The starting design is an 82-residue minibinder that lays its first strand alongside a strand of its target, the chemotaxis protein CheW from Bacillota, and rests its third helix on the neighboring surface. Every structure and outcome here reflects a computer model's picture of the interface rather than an experiment.

Target sequence: MGKEREEDIVLEDEEKGMYLTFELAHEYYGLWIGYVTEIIGILPFTEVPELPDYVRGIFNLRGRIIPLMDMRLRFKKEFVDYDERTCVIVIDVLDNTVGLIVDSVSEVVSFDEDDIIDQPMLSSEYSNQFIKSIGKVGDEVKLLLDCDRLLASQTIGILNTEKE

Starting design: GPLPASVAVFVLKARSRREARRELERLSAEFGVDYLPVRLGDDDDDDEEGVYLLLPPESALPRLSESQQRFAREAYAAFAAQ

Predicted structure:
């Protein structure tokens, strides 16, 4: 088998411990900064019928058609109407580009290795399947997302087809 | 009212500081916003690659959502340039 991966330079990834933090229903989450391409306000979008409720639709981002995922609905939380605080975090994961609708964005936080704690599942909440670890910031904690699991839906893949 | 579509906070991954400046200038011209770069994770490891937040200046903040305004201000506080 090819061994090209062994020759890859392990770049010192200054973003390795950096997360964009955001809020959903008074809970705070972190998203690895390496996935994020931009943060925008909520924009008009086109609803697409027969999709899961958490796929609110698609919008045109400078010529690219991007699906929108409502993170409250993805985590089976109560939907709230969007307002002036609502943000869309545009991420790119394994050739899938998705806009994540969140209640608000907060800051970029750097976690040292000791500040990230892999935890066993502490509850049976539906959202826990999308949480990879816990990041500590002072007296607060951030629930760090597993974006691969978050975007594993076949619906997202279909909407993000490579055809244009 | 609807949020301004033309003003965004960008996360730019660049292979060098020169590439980052070129991209900053291009995006600033495209959107008519003089974005300010903030390099993330700038310890003593000054290699060619870097991650930047491209933040709108104070003069552009009224065009952003309240959440984006708070994000920009906190990013400046945490990652002050230079």
């Amino acid at each position: 088998m090819g061994k090209e991966r062994e020759e890859d330079i392990v770049l010192e990834d200054e973003e390795k411990g950096m997360y964009l933090t955001f809020e959903l229903a008074h809970e705070y989450y972190g998203l690895w900064i390496g996935y994020v391409t931009e943060i925008i306000g909520i924009l008009p979008f086109t609803e697409v019928p027969e999709l899961p409720d958490y796929v609110r639709g698609i919008f045109n981002l400078r010529g690219r058609i991007i699906p929108l995922m409502d993170m409250r609905l993805r985590f089976k939380k109560e939907f709230v109407d969007y307002d002036e605080r609502t943000c869309v975090i545009v991420i790119d994961v394994l050739d899938n580009t998705v806009g994540l609708i969140v209640d608000s964005v907060s800051e970029v936080v750097s976690f040292d290795e000791d500040d990230i704690i892999d935890q066993p599942m502490l509850s049976s909440e539906y959202s826990n399947q999308f949480i990879k670890s816990i990041g500590k910031v002072g007296d607060e904690v951030k629930l760090l997302l597993d974006c691969d699991r978050l975007l594993a839906s076949q619906t997202i893949g279909i909407l993000n087809t490579e055809k244009e | 009212g609807p949020l301004p579509a033309s003003v965004a906070v960008f996360v730019l991954k660049a292979r060098s500081r020169r590439e980052a400046r070129r991209e900053l200038e291009r995006l600033s011209a495209e959107f008519g916003v003089d974005y300010l770069p903030v390099r993330l994770g700038d310890d003593d490891d000054d290699d060619e690659e870097g991650v930047y937040l491209l933040l709108p200046p104070e003069s552009a903040l009224p065009r952003l959502s309240e959440s984006q305004q708070r994000f920009a201000r906190e990013a400046y506080a945490a990652f002050a340039a230079q």

On the first strand, binder V9 and V11 form backbone hydrogen bonds with target I39 and T37. On the third helix, binder S67 and Q68 hydrogen bond to the backbone of target V105 and I39, while binder F71 covers target L20, I39 and V105 through V108. Elsewhere, binder F31 meets target R62, and binder L40 meets target M18. Each mutant is an edit to the binder, made on the running best and compared with it.

## Mutant 1: V11Q

What does V11Q do to a strand valine that nestles against target I33, V36 and T37? Predicted affinity is far lower, and the binder can no longer be placed reliably. A polar amide probably suits this largely hydrophobic patch less well than a compact, strand-favoring valine.

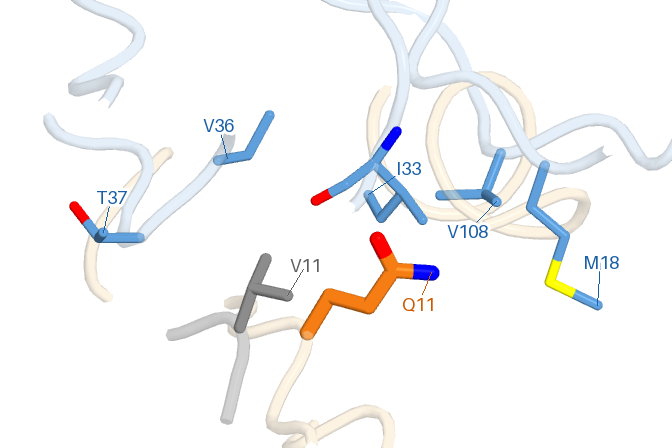
V11Q is overlaid on the earlier pose near target I33, V36 and T37, with the old side chain gray, the new one orange and target residues blue. Each close-up shows one of several predicted models, with close polar atoms joined by dashes; some don't hold up in repeat predictions, and the text doesn't count them.

## Mutant 2: K13E

Binder K13 touches target G34 and hydrogen bonds to its backbone, so what follows from the charge reversal K13E? The mutant is a far poorer predicted binder, with no dependable docking position. Glutamate cannot donate that hydrogen bond and may be repelled by nearby target E15.

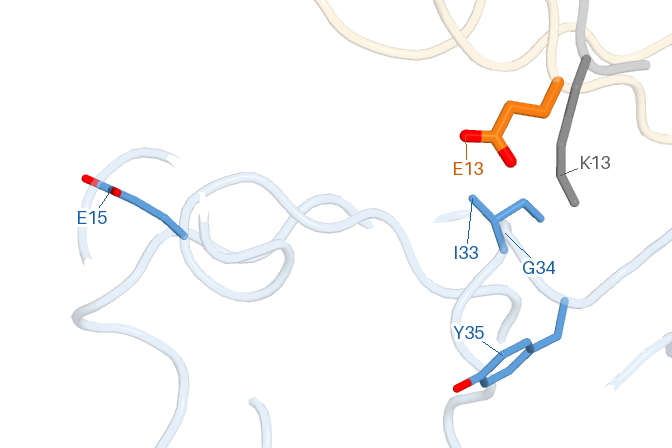
K13E is shown with target E15, I33, G34 and Y35.

## Mutant 3: E74R

How does E74R fare, where the binder's third helix holds a glutamate close to target E107? Predicted affinity is higher, and this becomes the running best. The arginine hydrogen bonds to both the side chain and backbone of target S106. These bonds, along with relief of the repulsion between glutamates, likely explain the gain.

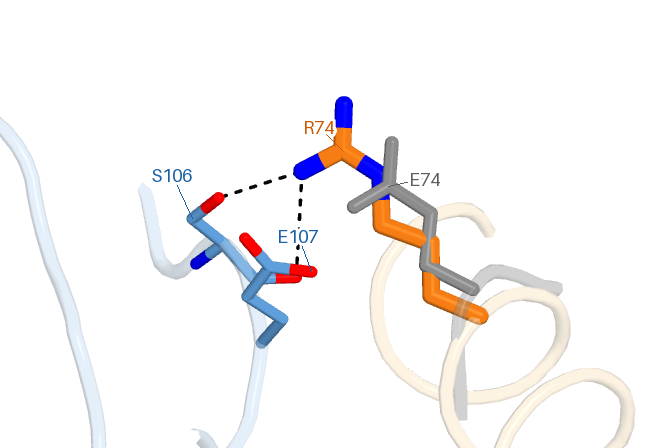
E74R is shown with target S106 and E107.

## Mutant 4: S67L

What happens when S67L replaces a serine that lies against target R85 and S104 and bonds to the backbone of target V105? The result is a far poorer predicted binder whose placement is uncertain. Leucine lacks the hydroxyl for that bond and is probably too bulky for the site.

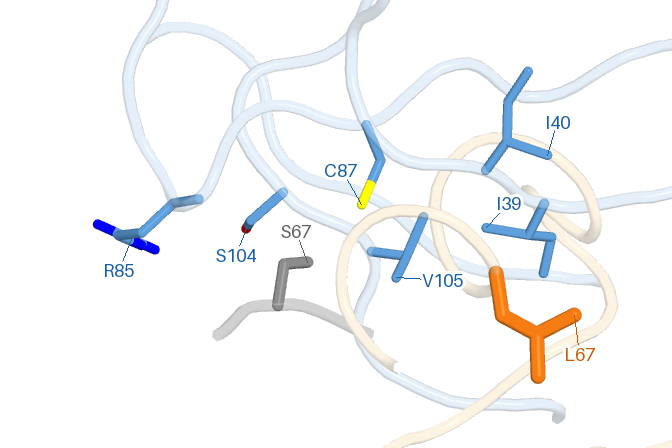
S67L is overlaid on the earlier pose near target R85, S104 and V105.

## Mutant 5: F10Y

Binder F10 leans on target E38, so what does the added hydroxyl of F10Y bring? It lowers predicted affinity. The ring still meets target E38, and binder A8 gains contact with target I40, so the contacts leave the decline unexplained.

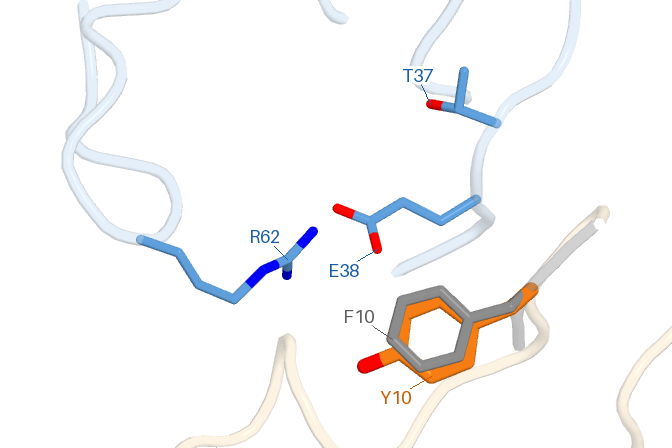
F10Y is shown with target T37, E38 and R62.

## Mutant 6: G50E

What comes of G50E, at a third-strand glycine that only grazes target V10? This is a poorer predicted binder. The glutamate finds no lasting partner, while binder R74 loses its bonds to target S106 and binder Q68 leaves target C87. The added side chain may shift how the whole binder sits.

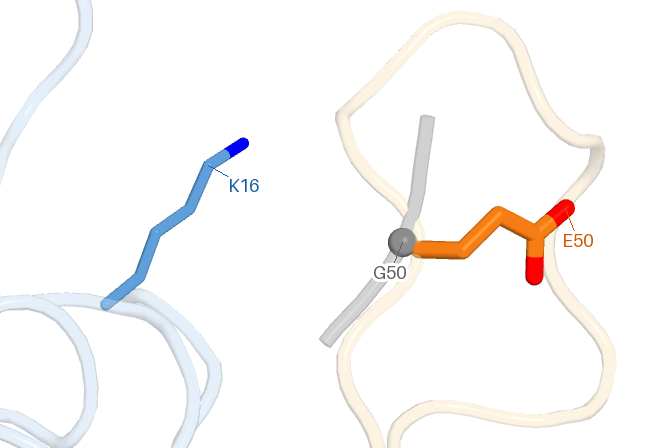
G50E is shown with target K16.

## Mutant 7: S67M

How does the flexible methionine of S67M compare with the serine bonded to the backbone of target V105? Predicted affinity is lower. Methionine meets target E84 in place of the serine's partners. Binder V51 gains target M18, but binder Q68 loses target C87 and binder F71 loses target E107 and V108, suggesting that the longer side chain displaces the helix.

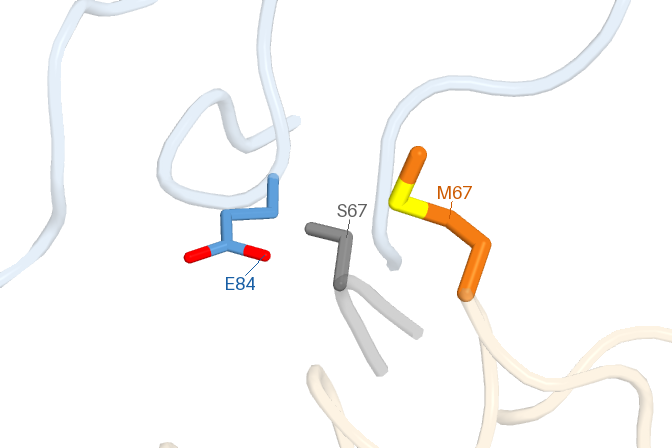
S67M is shown near target E84, with the old binder overlaid on the new pose.

## Mutant 8: L40M

In the running best, the loop residue L40 touches target M18 and V108, so what does L40M change? It gives a poorer predicted binder. Methionine keeps only target V108, binder V51 picks up target M18, and binder Q68 loses target C87. Branched leucine may fill this hydrophobic space better.

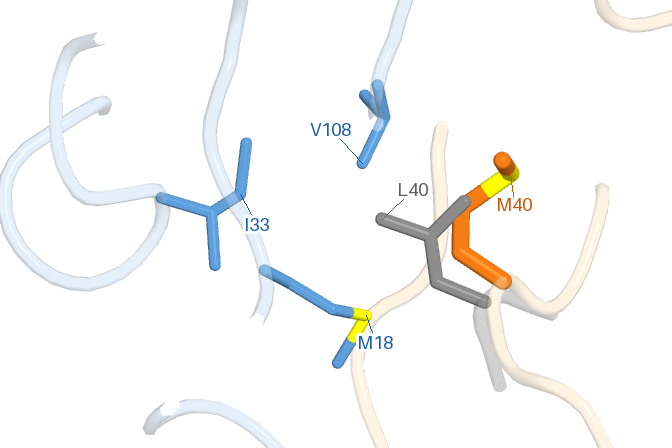
L40M is shown with target M18, I33 and V108.

## Mutant 9: S65P

What is the effect of S65P, just before the third helix, where serine skims target E84 through C87? The mutant is a better predicted binder, so S65P joins E74R in the running best. Proline settles against target G41 and R85, although binder Q68 loses its bond to the backbone of target I39. The ring probably improves the fit and stiffens the start of the helix.

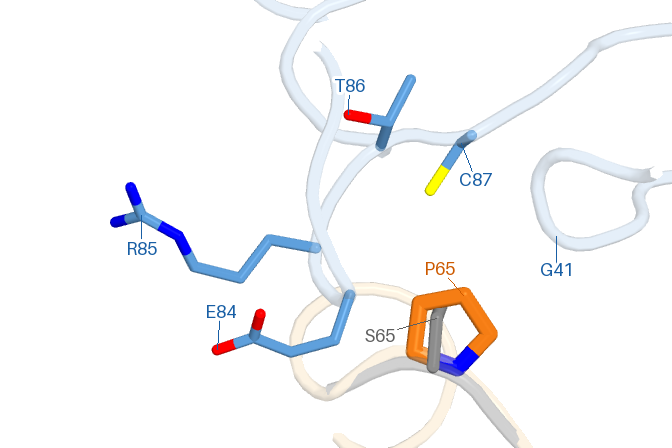
S65P is shown with target G41 and E84 through C87.

## Mutant 10: R74E

With proline in place, what happens if R74E reverts the arginine bonded to target S106? Predicted affinity is lower. Glutamate hardly reaches target S106, and binder Q68 loses target I40 and C87, though binder V51 gains target M18. This supports the inference that the site prefers a positive hydrogen bond donor.

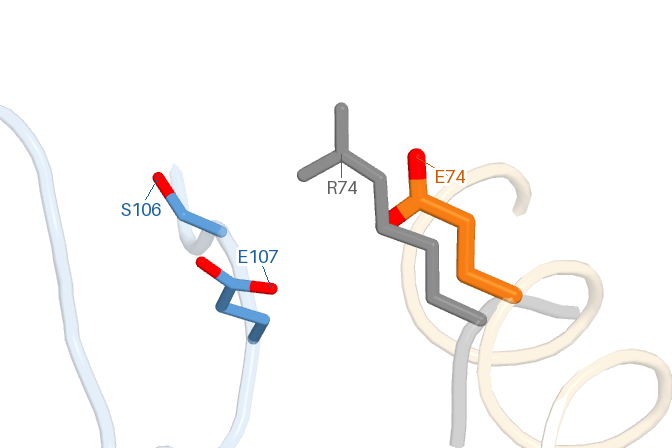
R74E is shown with target S106 and E107.

## Mutant 11: E49Q

Does E49Q matter, given that this loop glutamate has no consistent target contact? It makes a far poorer predicted binder. Glutamine merely brushes target E14, which does not explain so large a change.

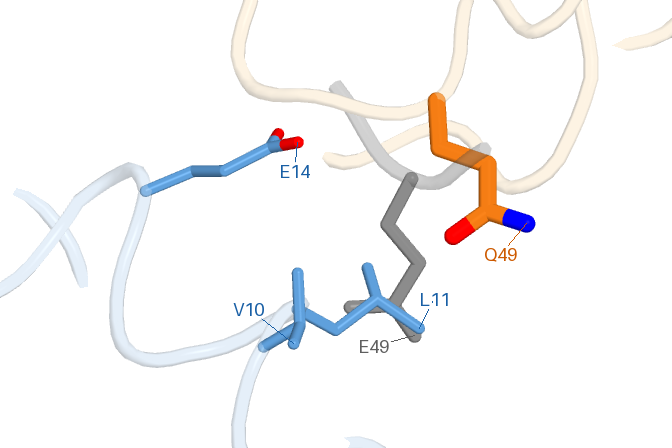
E49Q is shown with target V10, L11 and E14.

## Mutant 12: G41W

What does G41W do to a binder loop glycine that lightly touches target M18? Predicted affinity is far lower. Tryptophan reaches target I33, but binder P65, S67 and Q68 lose target G41, S104 and C87, respectively. Accommodating the large ring may pull the binder out of position elsewhere.

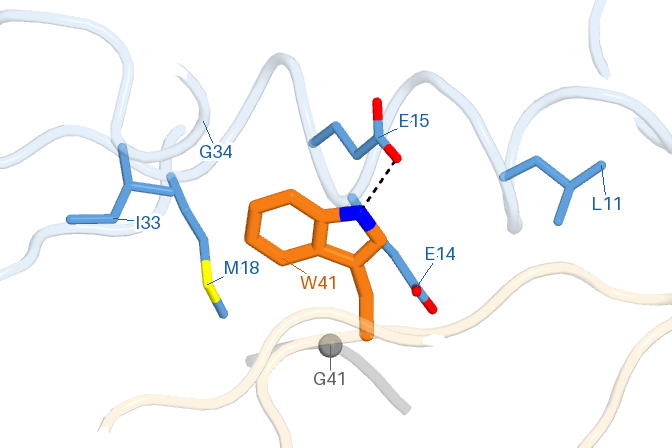
G41W is shown near target M18 and I33, with the old binder overlaid on the new pose.

## Mutant 13: G41E

How does G41E fare at that same glycine beside target M18? It is a poorer predicted binder. Glutamate makes no stable contact, although binder R74 gains one with target E107. Both replacements suggest that this loop benefits from glycine's small size or flexibility.

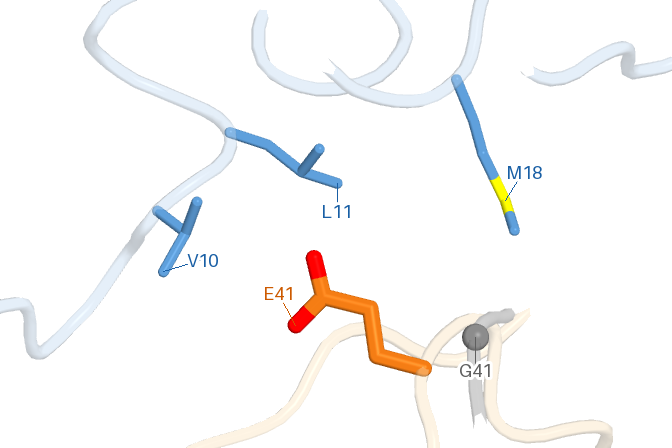
G41E is shown with target V10, L11 and M18.

## Mutant 14: S67A

What if S67A shrinks the serine that now touches target S104 and bonds to the backbone of target V105? Predicted affinity is lower. Alanine only grazes target R85 and C87, binder V9 and Q68 lose their packing against target I39, and binder P65 loses target G41. Leucine, methionine and alanine all lack the hydroxyl, so its hydrogen bond likely matters as well as size.

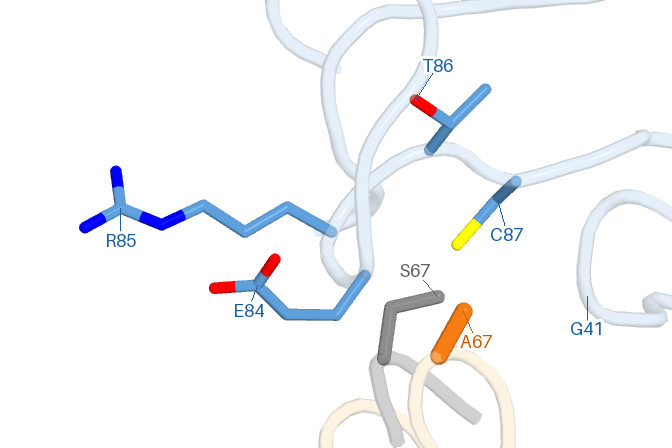
S67A is shown near target R85 and C87, with the old binder overlaid on the new pose.

## Mutant 15: R39N

Binder R39, on the second strand, has no regular target partner, so what follows from R39N? The mutant is a far poorer predicted binder. Asparagine has no such partner either, and the contacts offer no explanation.

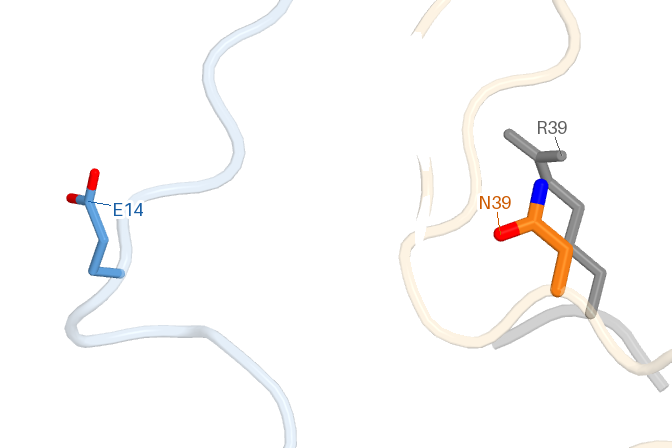
R39N is shown with target E14.

## Mutant 16: R39V

What about R39V, which puts a strand-favoring residue in place of the same unengaged arginine? Predicted affinity is again far lower, with no consistent contact from valine. Arginine may support the binder's fold or offer a longer-range attraction to target E14, roles that neither replacement would necessarily fill.

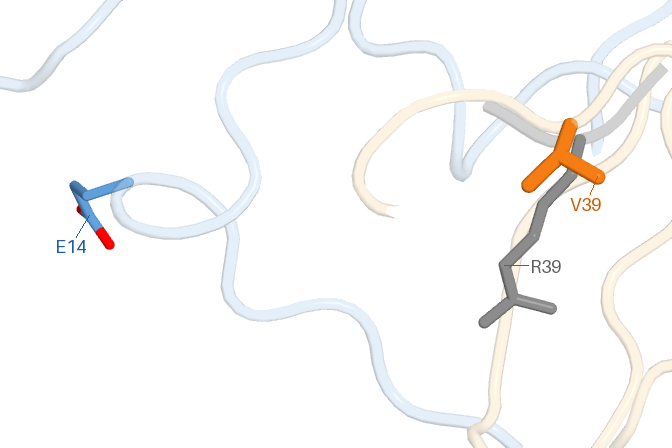
R39V is shown with target E14.

## Mutant 17: K13E

Now that binder K13 only brushes target G34, how does K13E turn out? It remains a far poorer predicted binder and cannot be docked reliably. With so little direct contact to lose, the charge reversal near target E15 seems a likelier cause than a missing hydrogen bond.

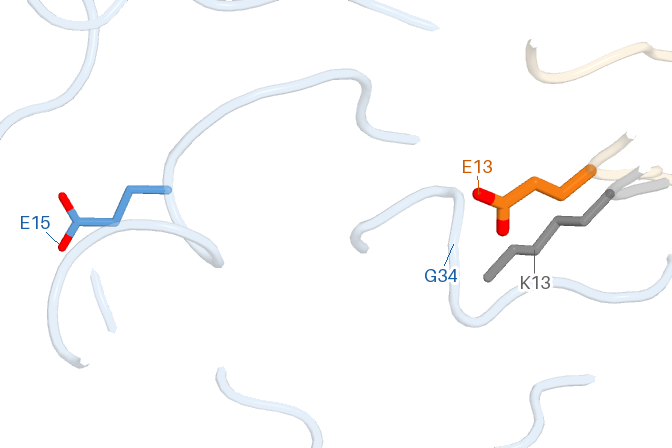
K13E is shown with target E15 and G34.

## Mutant 18: V9I

What does V9I change at a valine that rests against target I39 and pairs with its backbone? Predicted affinity is higher, and the edit is carried into the running best. Isoleucine keeps the same contacts, so the reason is uncertain, but its extra carbon may fill space while preserving a branched shape suited to strands.

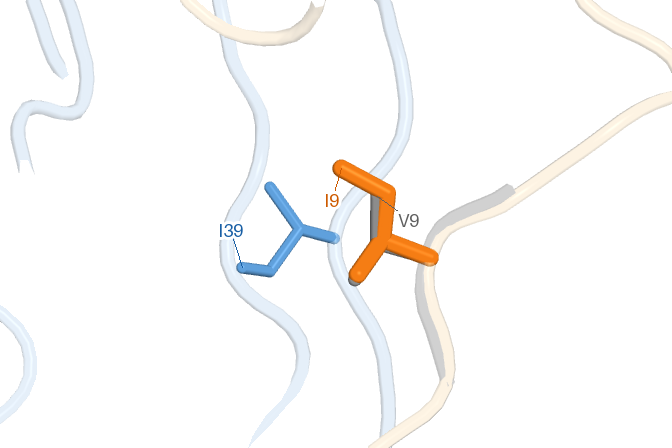
V9I is shown with target I39.

## What CheW wants from a binder

The overall best is V9I/S65P/E74R, a far better predicted binder than the starting design, with a confidently modelled interface.

Final design: GPLPASVAIFVLKARSRREARRELERLSAEFGVDYLPVRLGDDDDDDEEGVYLLLPPESALPRLPESQQRFARRAYAAFAAQ

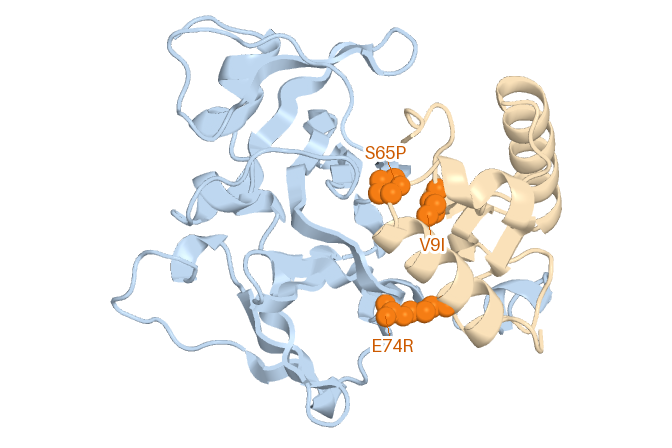
The final complex is shown with the target pale blue, the binder pale orange and the side chains of V9I/S65P/E74R as orange spheres.

The predictions favor a binder strand paired with target T37 through I39, with branched hydrophobic side chains at binder positions 9 and 11. Between them, phenylalanine is preferred to tyrosine and lies against target E38 and R62. The latter also forms a salt bridge with binder E30, while binder L40 spans target M18 and V108.

Along the third helix, they favor a proline leading in at 65, a small hydroxyl at 67 for the backbone of target V105, and arginine at 74 for target S106 and E107. Binder Q68, bonded to the backbone of target I40, and the aromatic binder F71 also make broad contacts, though no mutant tests them.

The predictions disfavor glutamine at binder position 11, methionine at 40, glutamate at 13, 50 or 74, and replacing binder S67 or G41. They also favor keeping binder R39 and E49, a reminder that a residue with no lasting target contact is not necessarily free to change.